Designing a minibinder against a Crossiella DUF4333 protein

The target is a DUF4333 domain-containing protein from Crossiella, and the sequence shown may be one domain of it. The binder is a 64-residue miniprotein.

Target sequence: MRYGGIAGALALALLSLTGCGTQAVIGSAEAVPIEGTPRAVLVTPGKVAPLKVDEARKLIPGEPFDAPPLKKMVEELRLQTLVMVQFRGEVAGSCKDDKIVFKAGGITDCMVTYNGLQVPWQITVSDDFKESDMLVKYTMKPLKGVLQAEAVHALFAEQYQRLGDELRCDQLPAAQLVEPGKKTEFKCQYRTVSGNGRQITLRDVTVDVSRRGSIAFL

Starting binder sequence: MSRRKRRARLRRLQEELRQEAIFLHRYTGIDLELLLRVFGGAAEEQNRNPEIYFVFTPEYLKRR

Modelled complex:
């Protein structure tokens, strides 16, 4: 039997429950026990998808092959920022003194502005670098991630819409810098119905920031 | 990622780099076999470790 997720809709919609007014019934519009407390903000699946890497690449005009290494590396930082935040936005980058430290293990401090938010990065030239090499091998490390409500909603919906029939999150900031590799104070939630239909459970996941600065759910 | 998908990605990357190497050879005069060897090695290394990136050293760009 169906609980009433729908009958008596106005009163039960306020409580996110359905039924025909009483809880002492079997096999009809009876109330199903709900474990958990709803999080404040409803997440609507399918409105805005997370930005994928190939989409991000199309948003960053390529530098010519013979552009100075600084420009090519800054282009990559702009791309990697979009890949990290997984949501569309305007990105512009620069590095300290408009230079790269081209030495074995050299570290250069850089900044990418994402929709006005300044995201610090470090470029590290590999320890085996030699000036005689044709190519310089390097890595990029974000010093901060970005917690952005719209991105979290898009990522959560994409990952959880098939696991639960109602998605929610805590009220999230519009955008702020966060530490990589740390859990945030925020949770998202999906609603499940037990295999026999007799229990509704609201399941929380923590909004986490990976060591690479990207949002994940734990 | 499965081994099949990883191998397919490497093949696509190698083909893209082959076209880029041919273009660079015609434009800069750098030896084609050298370009293919260097870019092929970089592609294999990046495929093993996606966090690694490459650019030309400043000295190579100044020569051309």
């Amino acid at each position: 039997m169906r609980y009433g997720g729908i009958a008596g809709a106005l009163a039960l919609a306020l409580l996110s429950l359905t039924g025909c007014g009483t809880q002492a019934v079997i096999g009809s519009a009876e109330a199903v026990p709900i474990e958990g407390t709803p999080r404040a903000v409803l997440v609507t699946p399918g409105k805005v998808a997370p930005l994928k890497v190939d989409e991000a690449r199309k948003l960053i005009p390529g530098e010519p092959f013979d552009a100075p290494p600084l420009k090519k590396m800054v282009e990559e930082l702009r791309l990697q920022t979009l890949v990290m935040v997984q949501f569309r936005g305007e990105v512009a980058g620069s590095c300290k003194d408009d230079k790269i430290v081209f030495k074995a293990g050299g570290i250069t401090d850089c900044m990418v502005t994402y929709n006005g938010l300044q995201v610090p990065w470090q470029i590290t030239v590999s320890d085996d670098f030699k000036e005689s090499d044709m190519l310089v091998k390097y890595t990029m490390k974000p010093l901060k991630g970005v917690l952005q409500a719209e991105a979290v909603h898009a990522l959560f919906a994409e990952q959880y819409q098939r696991l639960g029939d109602e998605l929610r999150c805590d009220q999230l900031p519009a955008a702020q810098l966060v530490e990589p590799g740390k859990k945030t104070e925020f949770k998202c939630q999906y609603r499940t119905v037990s295999g026999n239909g007799r229990q509704i459970t609201l399941r929380d996941v923590t909004v986490d920031v990976s060591r690479r600065g990207s949002i994940a759910f734990l | 990622m499965s081994r099949r998908k990883r191998r397919a990605r490497l093949r696509r990357l190698q083909e893209e780099l082959r076209q880029e190497a041919i273009f660079l050879h015609r434009y800069t005069g750098i030896d084609l076999e050298l370009l293919l060897r260097v870019f092929g090695g970089a592609a294999e290394e990046q495929n093993r470790n996606p966090e690694i990136y490459f650019v030309f050293t400043p000295e190579y760009l100044k020569r051309r």

The target's site includes a strand running from L135 to M140, the loop before it (E131 to M134), and a helical surface carrying P69, K72, M73, E76 and Q80. Loop residues F65, F102 and R212 also contribute. Residues numbered 65 or higher are the target's, and lower numbers are the binder's unless stated otherwise.

All structures and effects of sequence changes described here are computed predictions, not measurements. Each variant is made from, and compared with, the best design so far, called the working design.

1. Problem: What does Y27->F/P58->V do in the binder's first and third helices? Solution: Predicted binding is about the same. Without its hydroxyl, residue 27 rests against D66 instead of F65. V58 keeps the proline's contact with P69 but loses F102, and L61 also leaves P69. These peripheral contacts seem able to shift at little cost. The starting binder remains the working design.

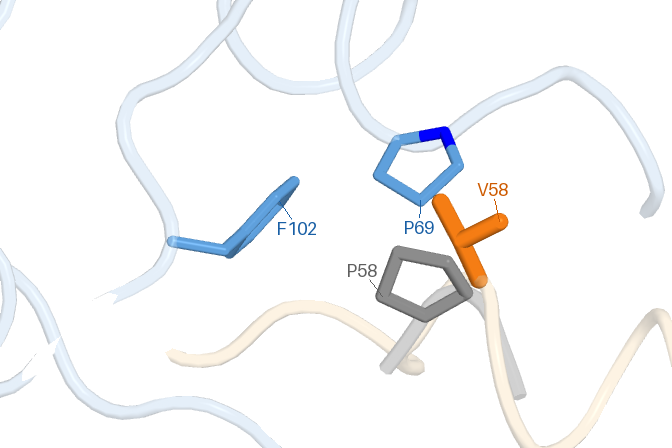
P58->V beside target P69 and F102, with the old side chain gray, the new one orange and target residues blue. Dashes in these pictures mark polar contacts in a single prediction; the text goes by what most predictions agree on, which may be fewer bonds.

2. Problem: How does F54->K/Y60->R, in the binder's strand and third helix, affect binding? Solution: The variant is predicted to bind far worse and is dropped. F54 lies against L135 and K137, and Y60 against D133 and M134, but the variant has no reliable placement on the target. A lysine at 54 would remove hydrophobic surface and bring a positive charge near K137. That is a plausible cause, although either edit could be responsible.

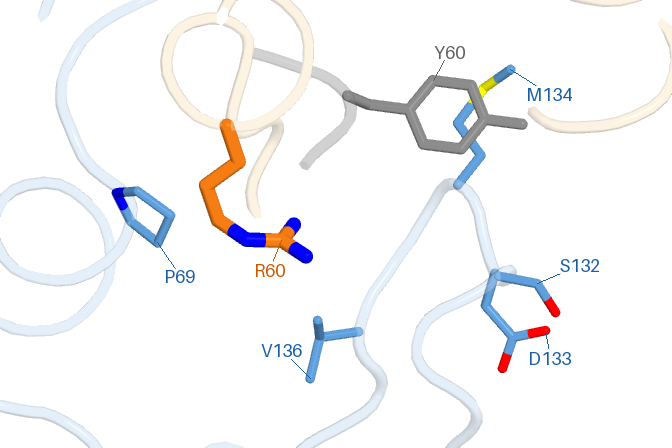
Y60->R, laid onto the earlier design's pose, near target S132, D133 and M134.

3. Problem: What follows from E51->N/T57->R, in the loops flanking the binder's strand? Solution: No clear change in binding is expected. N51 replaces a salt bridge to R212 with a hydrogen bond. R57 gives up the threonine's contacts with D133 and L135, reaches F129 and forms a salt bridge with E131, while keeping V136 and the backbone hydrogen bond to M134. Gains and losses may cancel, and neither edit is kept.

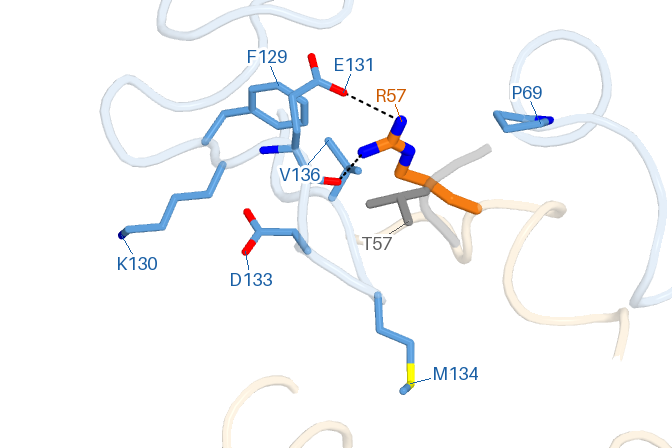
T57->R among target F129, E131, D133, M134 and V136.

4. Problem: Does L34->D/F56->P, in the second helix and the strand, help or hurt? Solution: Predicted binding is essentially unchanged. L34 and F56 both cover M134, and F56 also meets L135. D34 has no lasting partner and P56 only grazes the target, but T57 and Y60 gain hydrogen bonds to the backbone of L135 and S132. These may offset the lost hydrophobic contact. The working design stands.

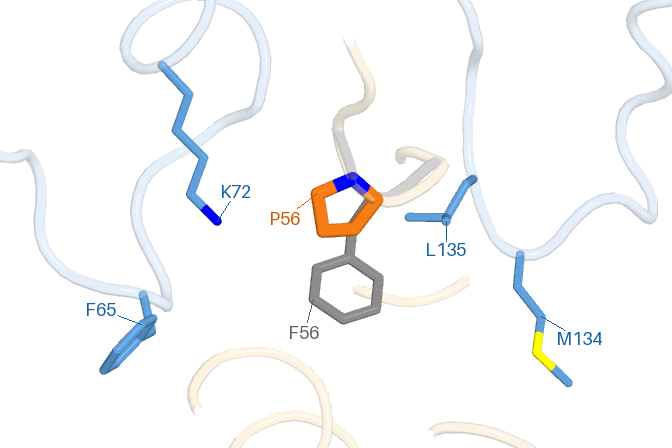
F56->P with target F65, K72, M134 and L135.

5. Problem: What is the effect of L24->R/I52->F, in the first helix and the loop before the strand? Solution: The pair is expected to hurt, so it is set aside. R24 still touches F65, and F52 keeps the isoleucine's contact with K137 while adding T139. The contacts alone do not explain the decline, though a charged arginine may suit the ring of F65 less well than leucine does.

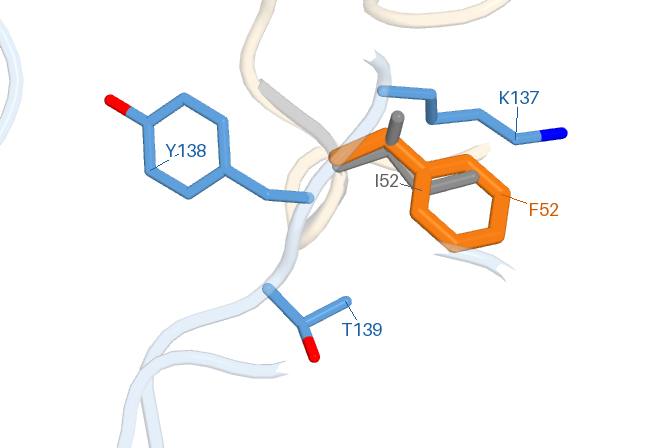
I52->F beside target K137, Y138 and T139.

6. Problem: How does F39->E/Y60->E fare in the second and third helices? Solution: This variant is predicted to bind worse and is not kept. F39 sits against L135, which E39 hardly reaches. E60 retains M134 but loses the tyrosine's contact with D133. Both edits put an acid where an aromatic ring meets a hydrophobic side chain, and D133 may also repel E60.

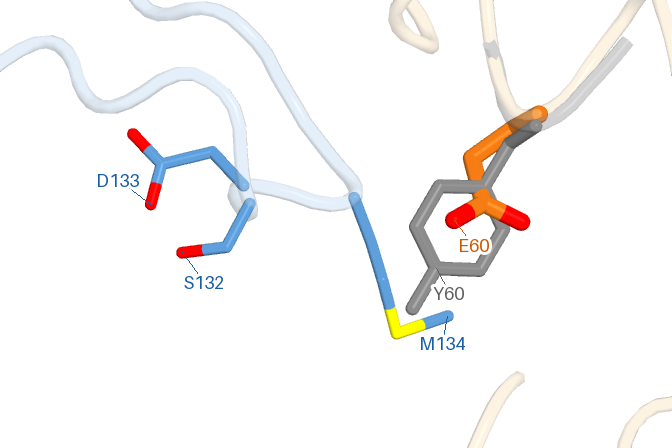
Y60->E near target S132, D133 and M134.

7. Problem: What happens with V38->F/F54->I, in the second helix and the strand? Solution: Binding is expected to suffer greatly, and the variant is discarded. V38 contacts M134 and L135, and F54 approaches L135 as well. After the edits, no dependable complex is predicted. Both new residues are hydrophobic, so shape may be the issue: a ring could crowd position 38, or isoleucine could underfill position 54.

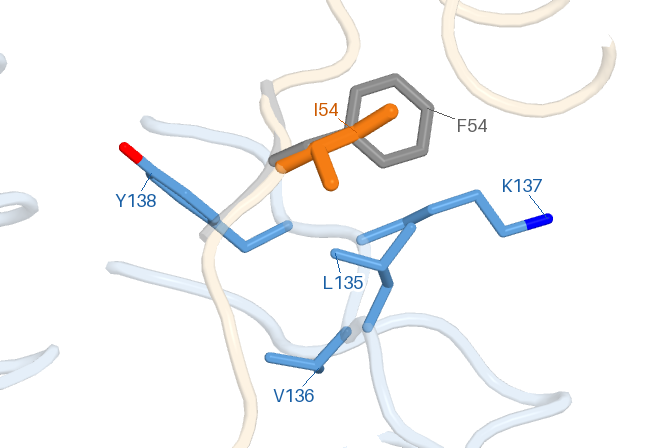
F54->I beside target L135, V136, K137 and Y138.

8. Problem: What does F23->T/T57->M do in the first helix and the loop after the strand? Solution: The variant is predicted to bind better. T23 still touches F65. M57 loses the threonine's contacts with D133 and L135, keeps V136 and the backbone bond to M134, and reaches P69 and F102. Meanwhile P58 leaves F102, L61 leaves P69, and R63 engages E131. A flexible, nonpolar methionine plausibly suits this hydrophobic hollow, but its contribution cannot be separated from that of T23. Both edits enter the working design.

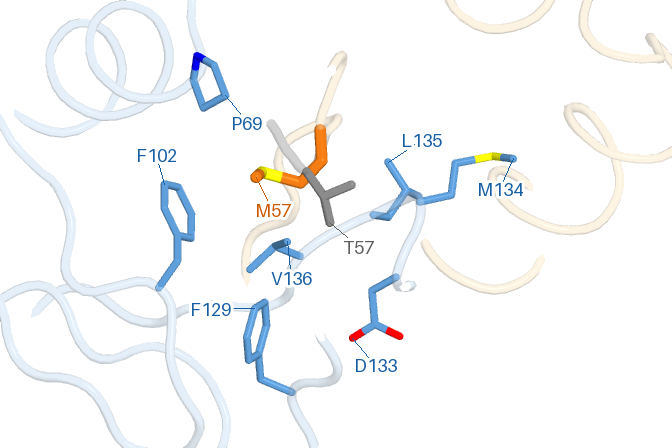
T57->M among target P69, F102, D133, M134 and V136.

9. Problem: How does Y53->F/L61->V, in the strand and third helix, change matters? Solution: These edits are expected to help. F53 keeps the tyrosine's contacts with E76, Y138 and M140 and its backbone bond to Y138. It now rests against Q80 instead of hydrogen bonding to it, suggesting that the hydroxyl is dispensable. Neither L61 nor V61 has a persistent target contact, and the source of the gain is unclear. Both edits are carried forward.

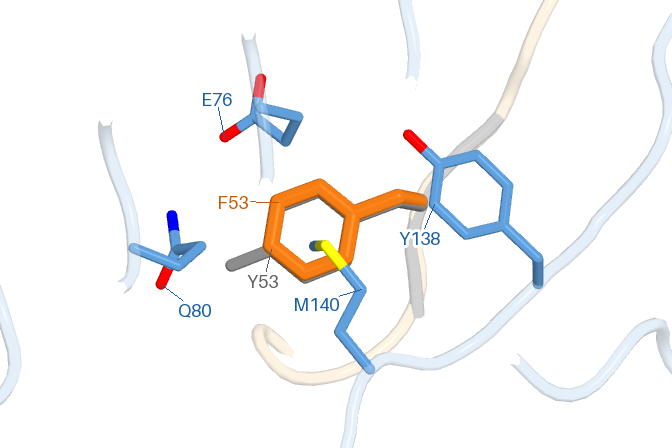
Y53->F with target E76, Q80, Y138 and M140.

10. Problem: What comes of E45->G/V55->D, in the second helix and the strand? Solution: Far worse binding is predicted, and the working design stays. E45 forms a salt bridge with K137, while V55 nestles among P69, M73 and Y138 and bonds to the backbone of V136. The variant cannot be placed with confidence. Glycine removes the charged partner for K137, and aspartate would put a charge in a largely nonpolar pocket. Either could be costly.

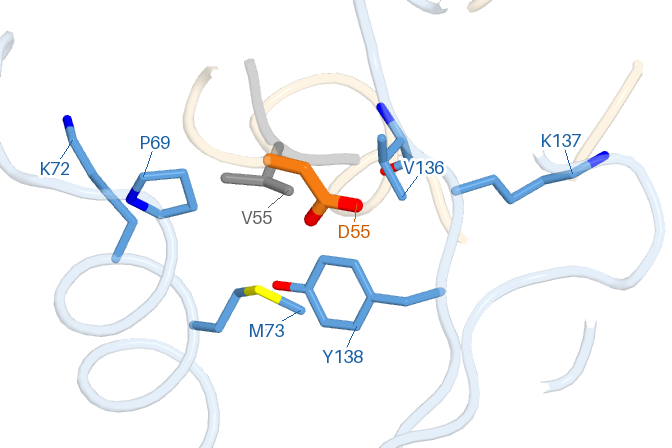
V55->D, laid onto the earlier design's pose, near target P69, M73, V136 and Y138.

11. Problem: Does Y27->R/F56->K, in the first helix and the strand, help or hurt? Solution: It is expected to hurt. Both new side chains form salt bridges with D66, but residue 27 leaves F65, and residue 56 moves from M134 and L135 toward F65. L24, L34 and M57 also lose hydrophobic contacts, and binder R12 comes near the target's like-charged R57. The new charge pairs apparently fail to repay this wider rearrangement. Neither edit is retained.

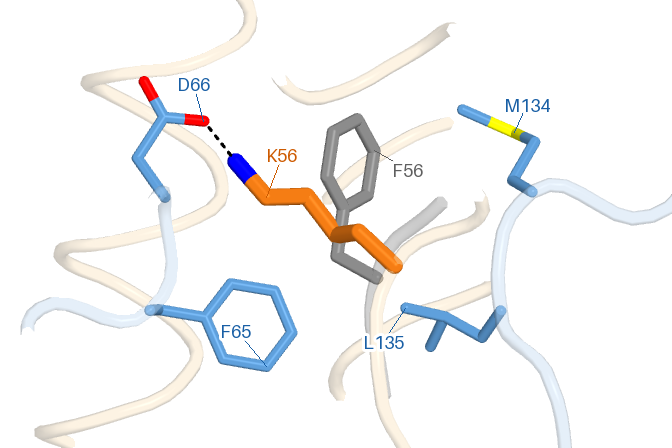
F56->K with target F65, D66, M134 and L135.

12. Problem: What is the effect of F39->Y/Y60->K in the second and third helices? Solution: The variant is predicted to bind worse and is left behind. In the working design, F39 touches both M134 and L135, but Y39 keeps only L135. K60 leaves M134 for a salt bridge and hydrogen bond with E131. L34 and V38 lose M134 too, although M57 gains it. Uncovering this methionine may cost more than the salt bridge provides.

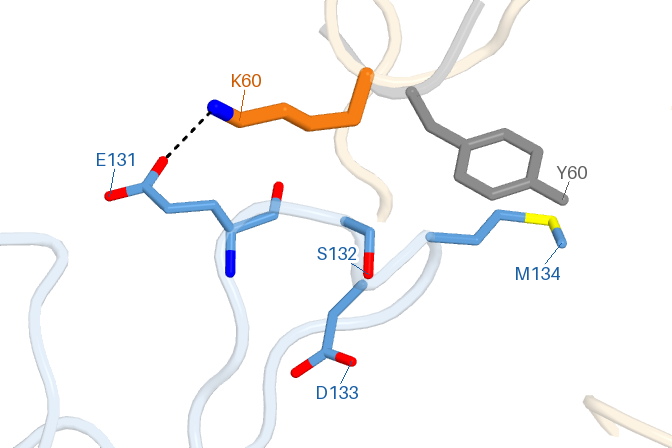
Y60->K beside target E131, S132, D133 and M134.

13. Problem: How does L24->Q/F39->R fare in the first and second helices? Solution: Weaker binding is predicted, so the working design holds. Q24 stays against F65, while R39 keeps L135 but loses M134, which M57 picks up. Both edits bring polar groups to hydrophobic partners without forming new hydrogen bonds or salt bridges to the target, a likely disadvantage.

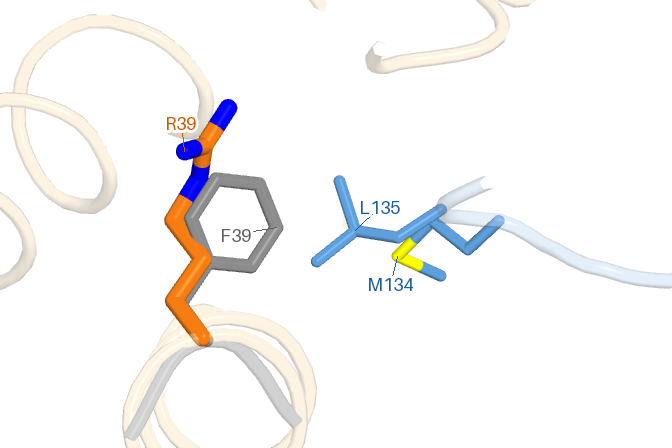
F39->R near target M134 and L135.

14. Problem: What does L24->F/V38->L do in those same helices? Solution: The pair is expected to hurt and is not adopted. F24 still meets F65. L38 keeps the valine's contact with M134 but loses L135, and both L34 and L35 come away from M134. As with phenylalanine in variant 7, a larger residue at 38 may hold the helix off the target, though neither edit is tested alone.

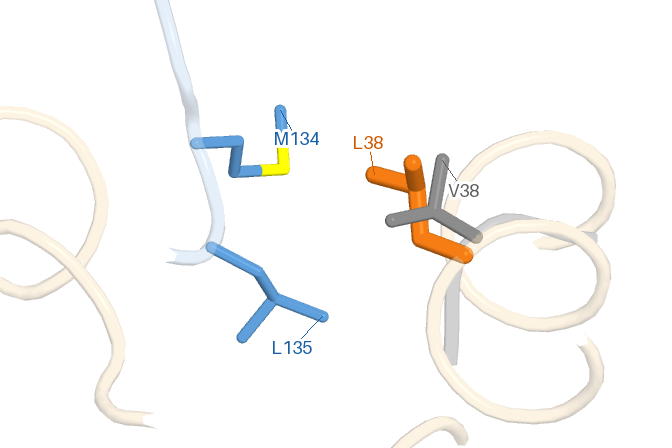
V38->L beside target M134 and L135.

15. Problem: What follows from F39->L/M57->N, in the second helix and the loop after the strand? Solution: The variant is predicted to bind about as well as the working design, which stays. L39 keeps L135 but loses M134. N57 gives up P69 and F102, retains V136 and the backbone bond to M134, and adds hydrogen bonds to the backbone of E131 and D133. Position 57 thus seems able to use either hydrophobic or polar contacts.

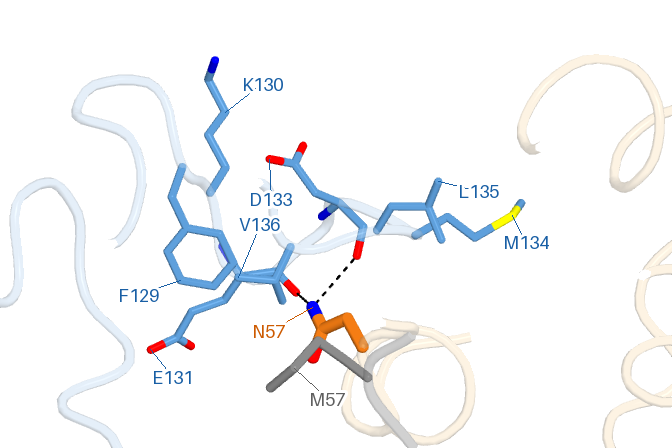
M57->N among target E131, D133, M134 and V136.

16. Problem: How does F39->Y/F53->Y, in the second helix and the strand, affect binding? Solution: The predicted effect is neutral, and neither edit is kept. Y39 again holds L135 without M134, and Y53 restores the hydrogen bond to Q80. Either ring appears acceptable at 53, which cautions against crediting F53 alone in variant 9. The tolerance of Y39 here also points toward K60 as the likelier liability in variant 12.

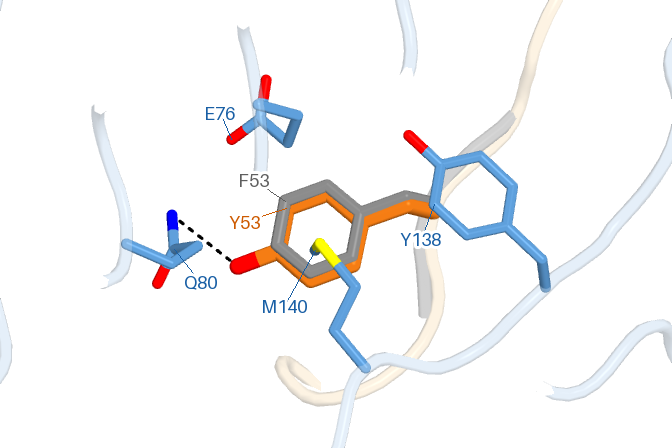
F53->Y with target E76, Q80, Y138 and M140.

17. Problem: What happens with L24->M/I52->L, in the first helix and the loop before the strand? Solution: The variant is predicted to bind worse and is dropped. M24 touches F65 and L52 touches K137, just as their predecessors do, so the contacts offer no explanation. Every variant that replaces L24 does worse, hinting that leucine's shape matters, but each also carries another edit.

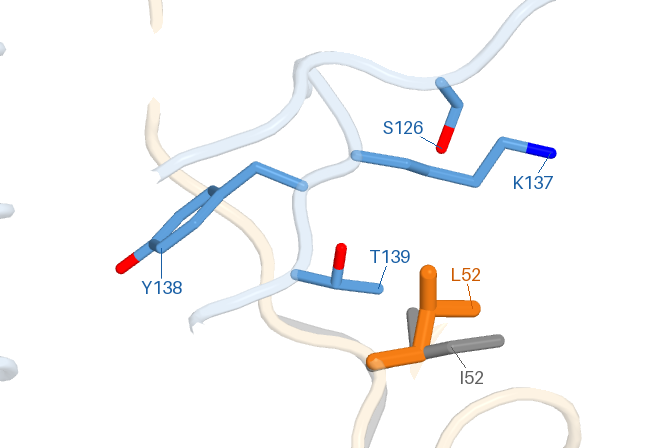
I52->L near target K137, Y138 and T139.

18. Problem: What is the effect of E45->W/P58->F in the second and third helices? Solution: These edits are expected to hurt severely and are not kept. E45 pairs with K137 and P58 rests on P69, but the variant yields no trustworthy bound arrangement. Tryptophan cannot form the salt bridge, and phenylalanine may be too bulky at 58, where valine is tolerated. Variant 10 also replaces E45 with a similar outcome, which implicates that residue without isolating it.

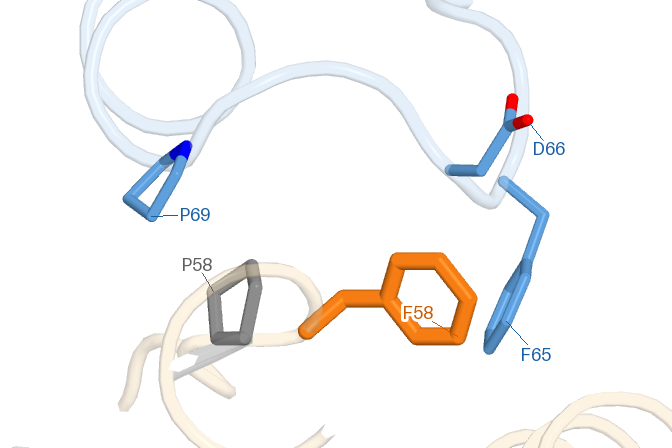
P58->F beside target F65, D66 and P69.

The best design overall is variant 9, carrying F23->T/Y53->F/T57->M/L61->V. It is predicted to bind far better than the starting binder, and its interface is modelled with confidence.

Final binder sequence: MSRRKRRARLRRLQEELRQEAITLHRYTGIDLELLLRVFGGAAEEQNRNPEIFFVFMPEYVKRR

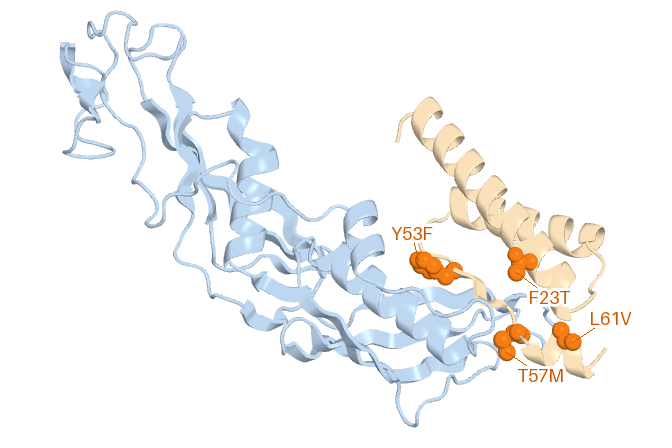
The whole final complex, with the target pale blue, the binder pale orange and side chains that differ from the start as orange spheres.

The predictions favor a binder strand that pairs with the target's strand, through backbone hydrogen bonds from binder positions 53, 55 and 57 to Y138, V136 and M134. The favored side chains are phenylalanine or tyrosine at 53, phenylalanine at 54 against L135 and K137, and a small hydrophobic valine at 55 among P69, M73 and Y138. Methionine at 57 reaches P69 and F102, although asparagine appears a workable alternative.

Around this strand, the predictions favor nonpolar cover for M134 and L135, with a compact valine at 38, phenylalanine, leucine or tyrosine at 39, and tyrosine at 60. They also favor leucine at 24 against F65 and glutamate at 45 opposite K137. Positions 34 and 51 look more forgiving.

They argue against charges at 39, 54, 55 and 60, added bulk at 38 or 58, replacing I52, and trading hydrophobic contact for salt bridges to D66. Because the edits come in pairs, each preference for a single position remains an inference.